Designing a minibinder against the ATP synthase epsilon chain

The binder covers a largely hydrophobic patch of strands and loops, bordered by charged residues, on the ATP synthase epsilon chain from Myxococcia. All structures here are computer models, and every effect on binding is predicted by scoring them rather than measured.

Target sequence: MPLTLEIVTPTRLVLRKQVDSFTGPGKLGEFGILPAHRPLLAALRAGLARYSEDGKEHRLAIGPGFAELDNDRIIVLTDEVFEPERLESPEERDEARRNAADDRDKADAAVRSWTGPVTADEFEENVLALEWARARLAALGE

Starting binder, 64 residues: SLKEEIIKLLEAGDPEEAIELLKKLKKESPEEYQKFFRRLIRLLRKNFDNPEIIRALIRYPRSQ

Modelled complex:
């Protein structure tokens, strides 16, 4: 049986598909799931997610969240999703890439110039913004 | 407040009552629900020490 992949946010179901495999951005490192994998519960950082459908790889960016796998069903709860395959033109793709690169550069500068405590909410927000921008670039093939 | 009570119930390990209050918050203010749930995701990601709470929160939006 293939995996059932579901990706949800607090307000909507983003994706439900039968997939051959899933790779997600675990807090402790990238992890991969194939059918018949034992149960899993993982915290996620913002990053690149991938799944294979009919032998073709698909990429998307997801924000922080959690993934649960049980009985060949993986449910991803996340606060943000970016699906480059939903972009309809090269111009939209170029704009998304420029926006993500600008966000990366701004967040990177804020992190590198930070002189306060690393436990501050503002620093953590800048780190998350950097991770999210990098995830979008990775999903776009950067 | 309703948000504070939800956090207390989650910390006490009672996700079923916390979810009922989340449903109430969603009905009363969808915008506040969305902001609060996103905050919950980030808080729980840092303090990932009760798997049953995490599973309940993962499964709740899917069931809606």
């Amino acid at each position: 049986m293939p995996l059932t992949l579901e990706i949800v946010t607090p307000t909507r179901l983003v994706l439900r598909k039968q997939v051959d495999s899933f790779t997600g951005p675990g807090k402790l490192g990238e992890f991969g799931i194939l059918p018949a994998h034992r149960p899993l519960l993982a915290a996620l950082r913002a990053g690149l997610a991938r799944y294979s459908e009919d032998g073709k790889e698909h990429r998307l960016a997801i924000g922080p969240g959690f993934a649960e796998l049980d009985n060949d069903r993986i449910i991803v709860l996340t606060d943000e999703v970016f699906e480059p395959e939903r972009l309809e033109s090269p111009e939209e793709r170029d704009e998304a890439r420029r926006n993500a690169a600008d966000d990366r550069d701004k967040a990177d500068a804020a992190v590198r110039s930070w002189t306060g405590p690393v436990t501050a909410d503002e620093f953590e927000e800048n780190v998350l913004a950097l991770e999210w921008a990098r995830a979008r670039l990775a999903a776009l093939g950067e | 407040s309703l948000k504070e009570e939800i956090i207390k119930l989650l910390e006490a390990g009672d996700p079923e009552e916390a979810i009922e209050l989340l449903k109430k918050l969603k009905k009363e203010s969808p915008e506040e629900y969305q902001k609060f749930f996103r905050r919950l995701i980030r808080l729980l990601r840092k303090n990932f020490d009760n798997p049953e709470i995490i599973r309940a929160l993962i499964r709740y939006p899917r069931s809606q």

The binder lays its third and fourth helices across target P10, L41, F66, I75 and L77. Each design edits the running best, initially the starting binder, and is compared with it.

1. The edits Q to E at position 34 and R to K at position 38 are predicted to strengthen binding. In the third helix, E34 rests against target T11 as glutamine did. K38 keeps arginine's contact with target D79 and adds a hydrogen bond to its backbone, a plausible source of the gain. Both edits carry forward.

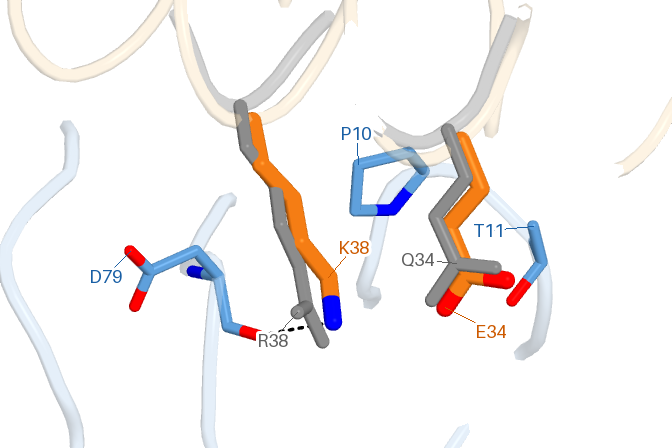
R38K and Q34E near target P10, T11 and D79, with old side chains gray, new ones orange and target residues blue. These views use one predicted model apiece and draw its polar contacts as dashes; the description keeps to bonds found in a majority of the models.

2. With E to N at position 34, F to W at position 37 and R to Q at position 55, the design ranks worse. N34 only grazes target T11, and the larger W37 finds no partners beyond target P10 and L77. In the fourth helix, Q55 leaves target L41 and trades a salt bridge with target E68 for a hydrogen bond. Any of these could contribute.

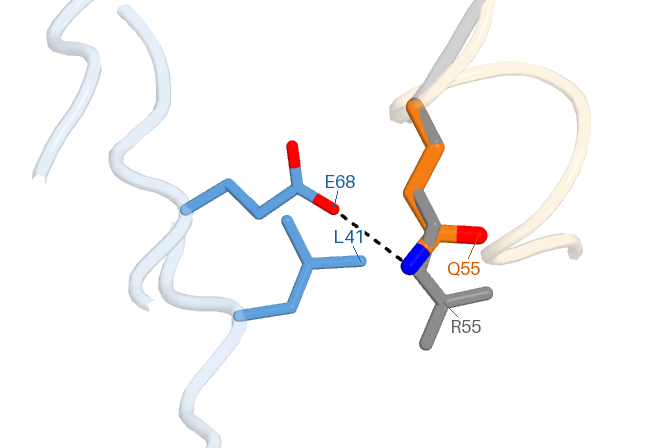
R55Q beside target L41 and E68.

3. Changing K to H at position 38 and I to V at position 58 weakens the modelled interaction. H38 touches target P10 and D79 but lacks the backbone hydrogen bond. V58, one carbon smaller, retains target F66, I75 and L77 but loses E68, suggesting a looser fit.

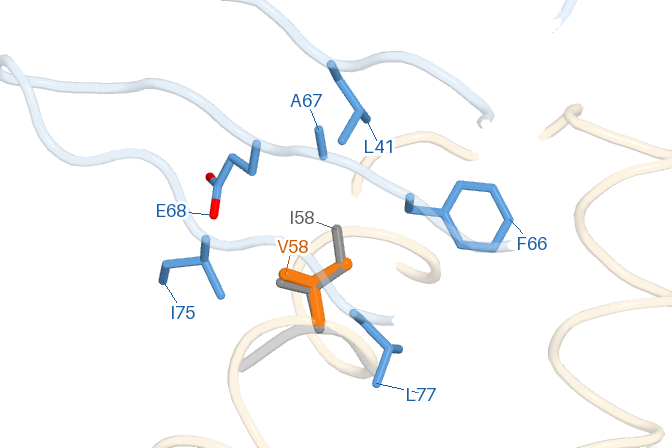
I58V among target L41, F66, E68, I75 and L77.

4. The design with E to I at position 34 and I to M at position 54 is far inferior by the score. I34 still meets target T11, and M54, in the fourth helix, still meets target L41 and F66. Binder K38 loses its backbone hydrogen bond and binder Y33 and P61 lose contacts, but these shifts do not clearly explain so large a drop.

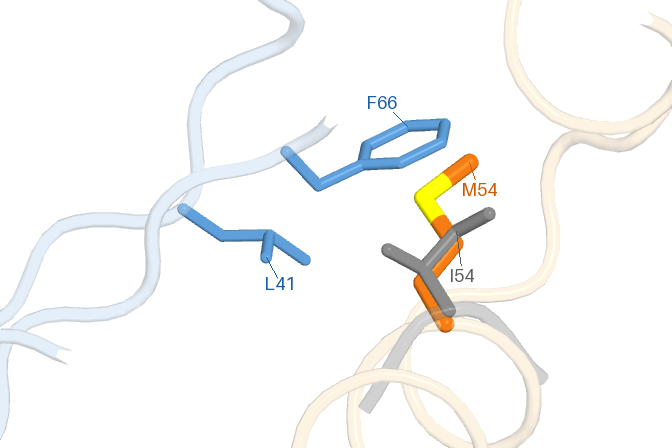
I54M against target L41 and F66.

5. Combining K to R at position 38 with R to Q at position 55 is predicted to weaken binding. R38 keeps the hydrogen bond to the backbone of target D79, so that bond is not unique to lysine. Q55 replaces the salt bridge to target E68 with a hydrogen bond, and binder R42 loses its bridge to target E125. Reduced charge pairing may contribute.

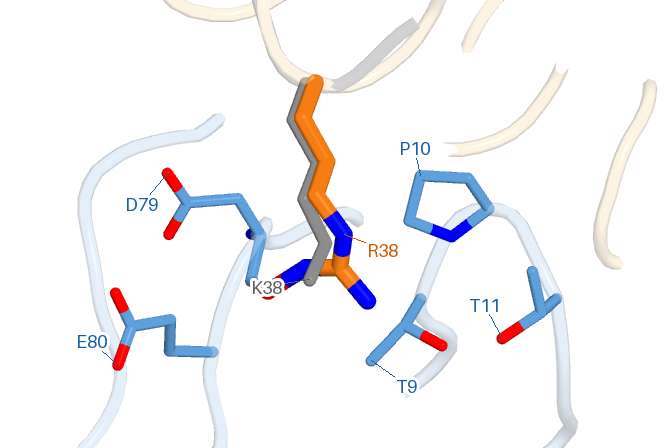
K38R near target P10, D79 and E80.

6. After Y to N at position 33 and F to Y at position 37, the design ranks far worse. Y33 lay against target P10 and T11 and hydrogen-bonded to the P10 backbone, whereas N33 makes no lasting contact. Y37 hydrogen-bonds to target T11 but leaves L77, perhaps because its hydroxyl suits that nonpolar spot poorly.

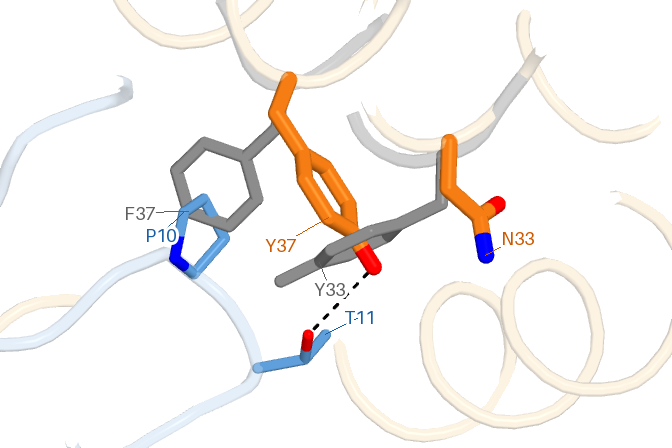
F37Y and Y33N near target P10 and T11, with the old binder laid onto the new pose.

7. Pairing R to K at position 42 with L to Q at position 57 gives a design that is far inferior by the score. R42, in the third helix, had bridged to target D79 and E125 and touched L128, while L57, in the fourth, brushed target L77. The new binder cannot be placed reliably on the target, so contacts cannot show which edit is responsible.

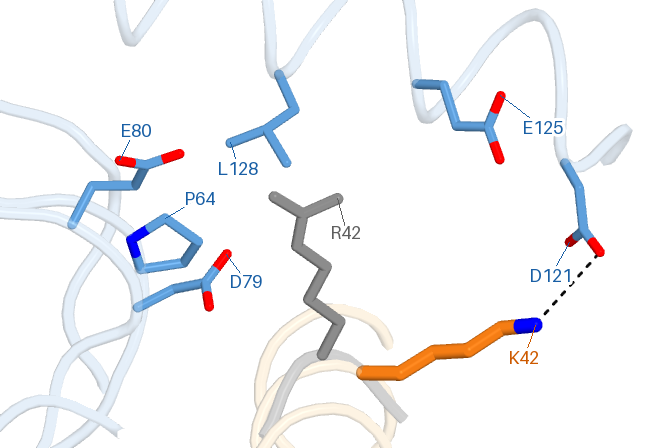
R42K near target P64, D79, E125 and L128.

8. With R to V at position 45, R to H at position 59 and R to A at position 62, the modelled interaction gets stronger. V45 keeps the backbone hydrogen bond to target K27 without placing a positive charge beside it, and extends its contact from target P64 to G65 and F66. H59 hydrogen-bonds to target E68 in place of a salt bridge. A62 retains target I75 and gives up a bridge to E6, but no longer sets a like charge near target R16 and R73. Less repulsion and better packing may explain the gain. All three edits enter the running best.

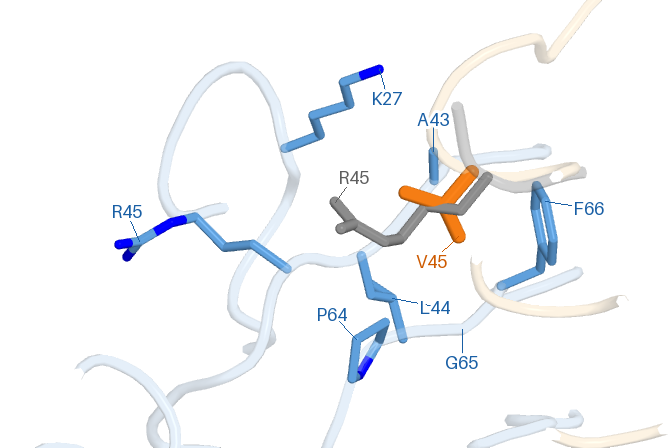
R45V near target K27, P64, G65 and F66.

9. The edits L to A at position 44 and R to Q at position 55 leave predicted binding about the same. A44, in the third helix, still touches target F66, and Q55 hydrogen-bonds to target E68. Although binder F48 loses target L41 and F66, the design holds its rank, so the position 55 salt bridge appears dispensable here. Neither edit is kept.

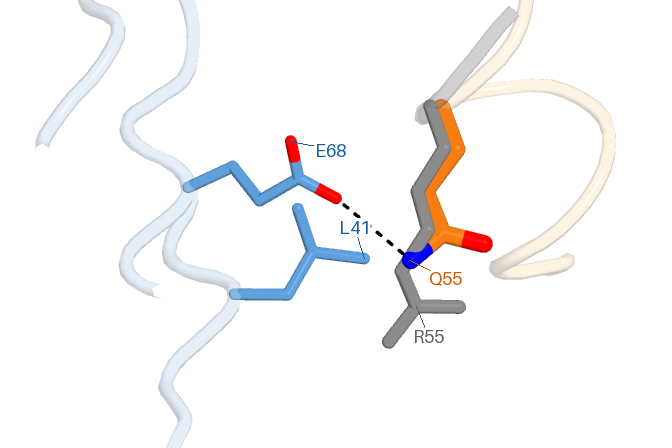
R55Q next to target L41 and E68.

10. Making F to T at position 37 and L to F at position 44 is predicted to weaken binding greatly. T37 still touches target P10, and F44 still touches target F66, while binder K38 loses its backbone hydrogen bond. Threonine may cover too little surface, or the added ring may crowd the interface, but the contacts do not settle this.

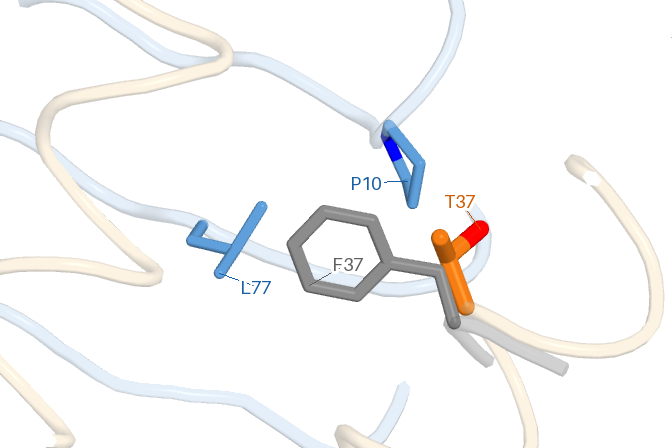
F37T beside target P10 and L77.

11. The design with R to K at position 42 and P to G at position 61 is superior by the score. K42 retains target P64 but loses L128 and the bridge to D79. G61, in the fourth helix, only skims target V8. Binder Y33 largely withdraws, while binder K38 gains a bridge to target E80, I58 regains target E68 and Q64 hydrogen-bonds to the backbone of target P10. Removing proline may let the binder's tail settle differently. Both edits carry forward, and K42's success here casts suspicion on glutamine 57 in design 7.

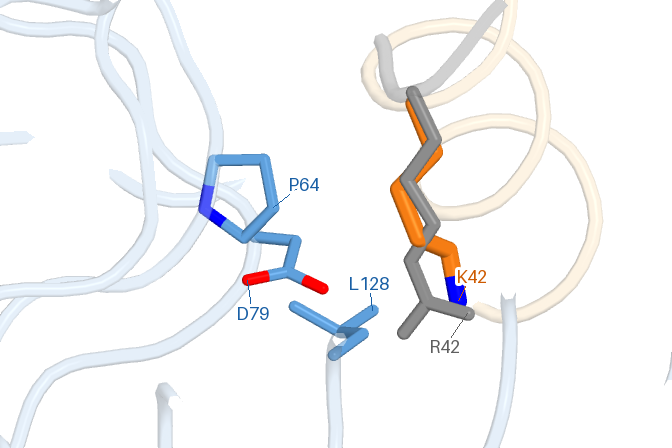
R42K near target P64, D79 and L128.

12. With Y to F at position 33, N to K at position 50 and G to A at position 61, the design ranks about level. F33 sits against target P10 and T11, where tyrosine only brushed P10. Loop position 50 stays clear of the target, and A61 touches it only lightly. The running best stands.

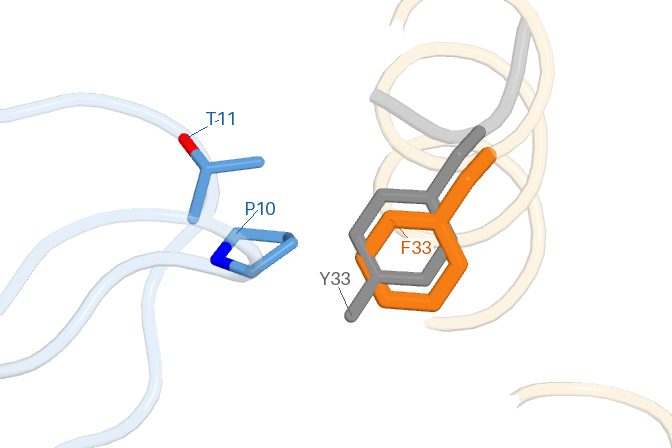
Y33F beside target P10 and T11.

13. Predicted binding is essentially unchanged by P to L at position 51 and G to A at position 61. In the fourth helix, L51 leans on target L41, which proline only grazed, and A61 reaches target L77. These added nonpolar contacts bring no net benefit, and the edits are dropped.

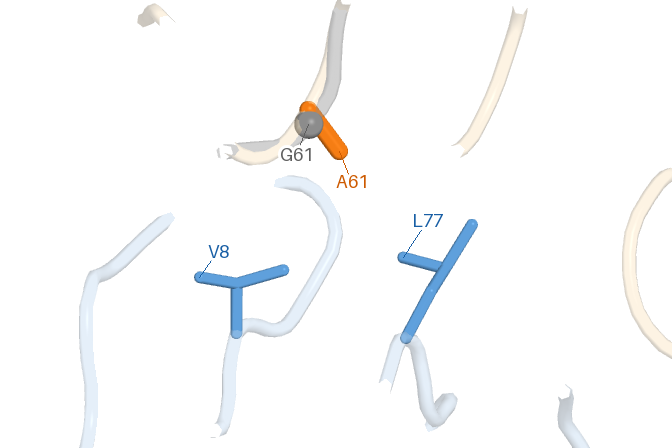
G61A near target V8 and L77.

14. The modelled interaction gets weaker with E to S at position 34, L to V at position 44 and F to W at position 48. S34 has only a faint hold on target T11, while V44 keeps target F66. In the loop between the helices, W48 adds target A42 and A43 to L41 and F66, but binder K38 loses its bridge to target E80. Wider coverage does not ensure a better rank.

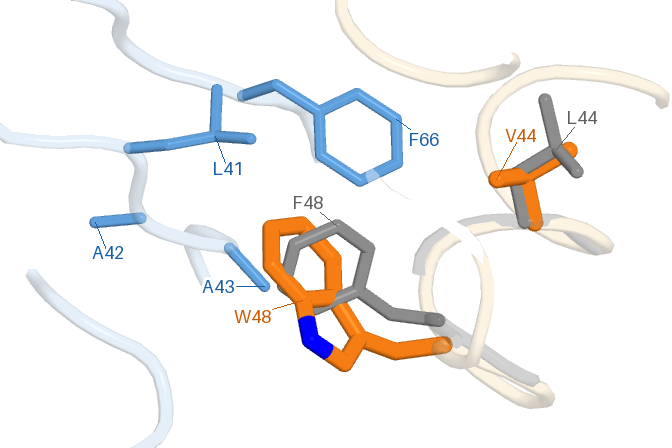
F48W and L44V near target L41, A42, A43 and F66.

15. Editing E to R at position 17 and G to A at position 61 makes no clear difference by the score. Position 17, in the second helix, has no persistent target contact with either charge. A61 reaches target L77, while binder K38 loses its bridge to target E80. The running best is retained.

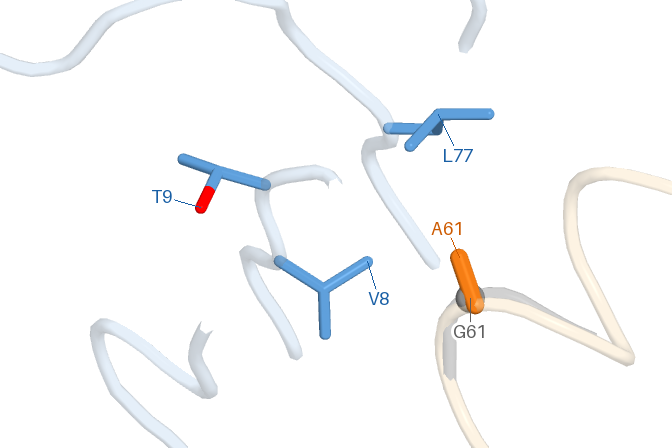
G61A beside target V8, T9 and L77.

16. With F to Q at position 37 and A to I at position 62, the design ranks far worse. Polar Q37 keeps target P10 but loses L77. I62 adds target E6 to I75, while binder K38 loses target P10 and E80. Every replacement of F37 has come in a poorer design, which suggests that its ring suits this site, although none was tested alone.

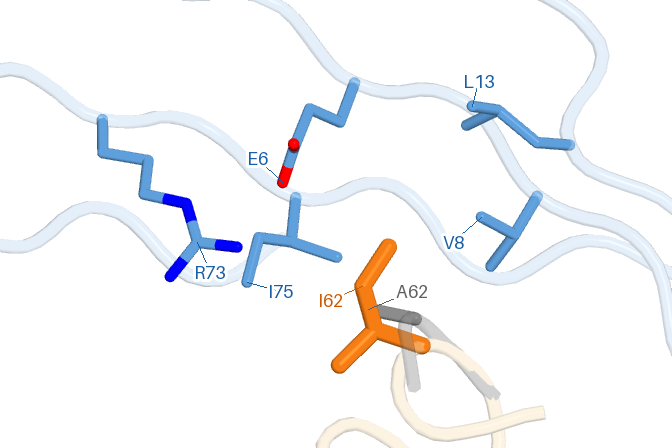
A62I near target E6, R73 and I75.

17. The edits V to Y at position 45, F to I at position 48 and I to H at position 58 are predicted to weaken binding greatly. Y45 keeps its backbone hydrogen bond but shifts from target G65 and F66 toward target K27, L44 and R45. I48 loses the ring's hold on target L41 and F66. H58 hydrogen-bonds to the backbone of target F66 and I75, yet places a polar group in a nonpolar patch. Poorer hydrophobic packing is a plausible cause.

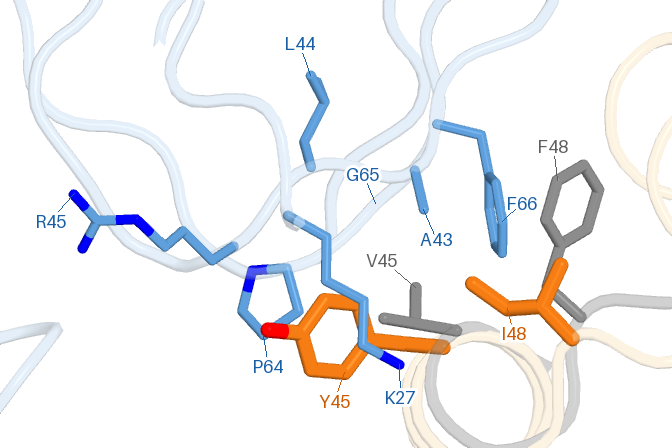
V45Y and F48I near target K27, P64, G65 and F66.

The overall best is design 11, which ranks far better than the start and has a confidently predicted interface. It carries E34, K38, K42, V45, H59, G61 and A62.

Final binder: SLKEEIIKLLEAGDPEEAIELLKKLKKESPEEYEKFFKRLIKLLVKNFDNPEIIRALIHYGASQ

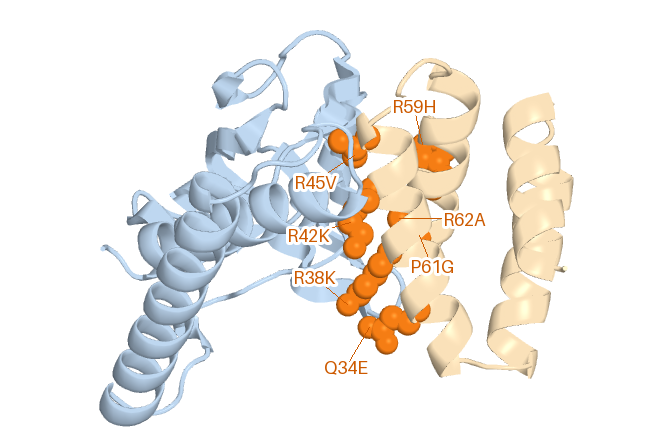
The final complex, with the target pale blue, the binder pale orange and side chains that differ from the start as orange spheres.

Because the edits came in groups, preferences at single positions remain inferences. The predictions favor a nonpolar center: binder F37 and I41 over target P10 and L77, binder F48 and I54 over target L41 and F66, and binder I58 across target F66, I75 and L77. They also favor compact side chains at binder positions 45 and 62, beside target K27 and R73, and glycine or alanine at 61.

Around this center, the favored design pairs binder K38 with target D79 and E80, binder K46 with target E124, and binder R55 and H59 with target E68, though glutamine can serve at 55. The predictions argue against replacing F37 or I54, putting smaller or polar residues at 58, making 57 polar, and placing positive charges beside the target's own.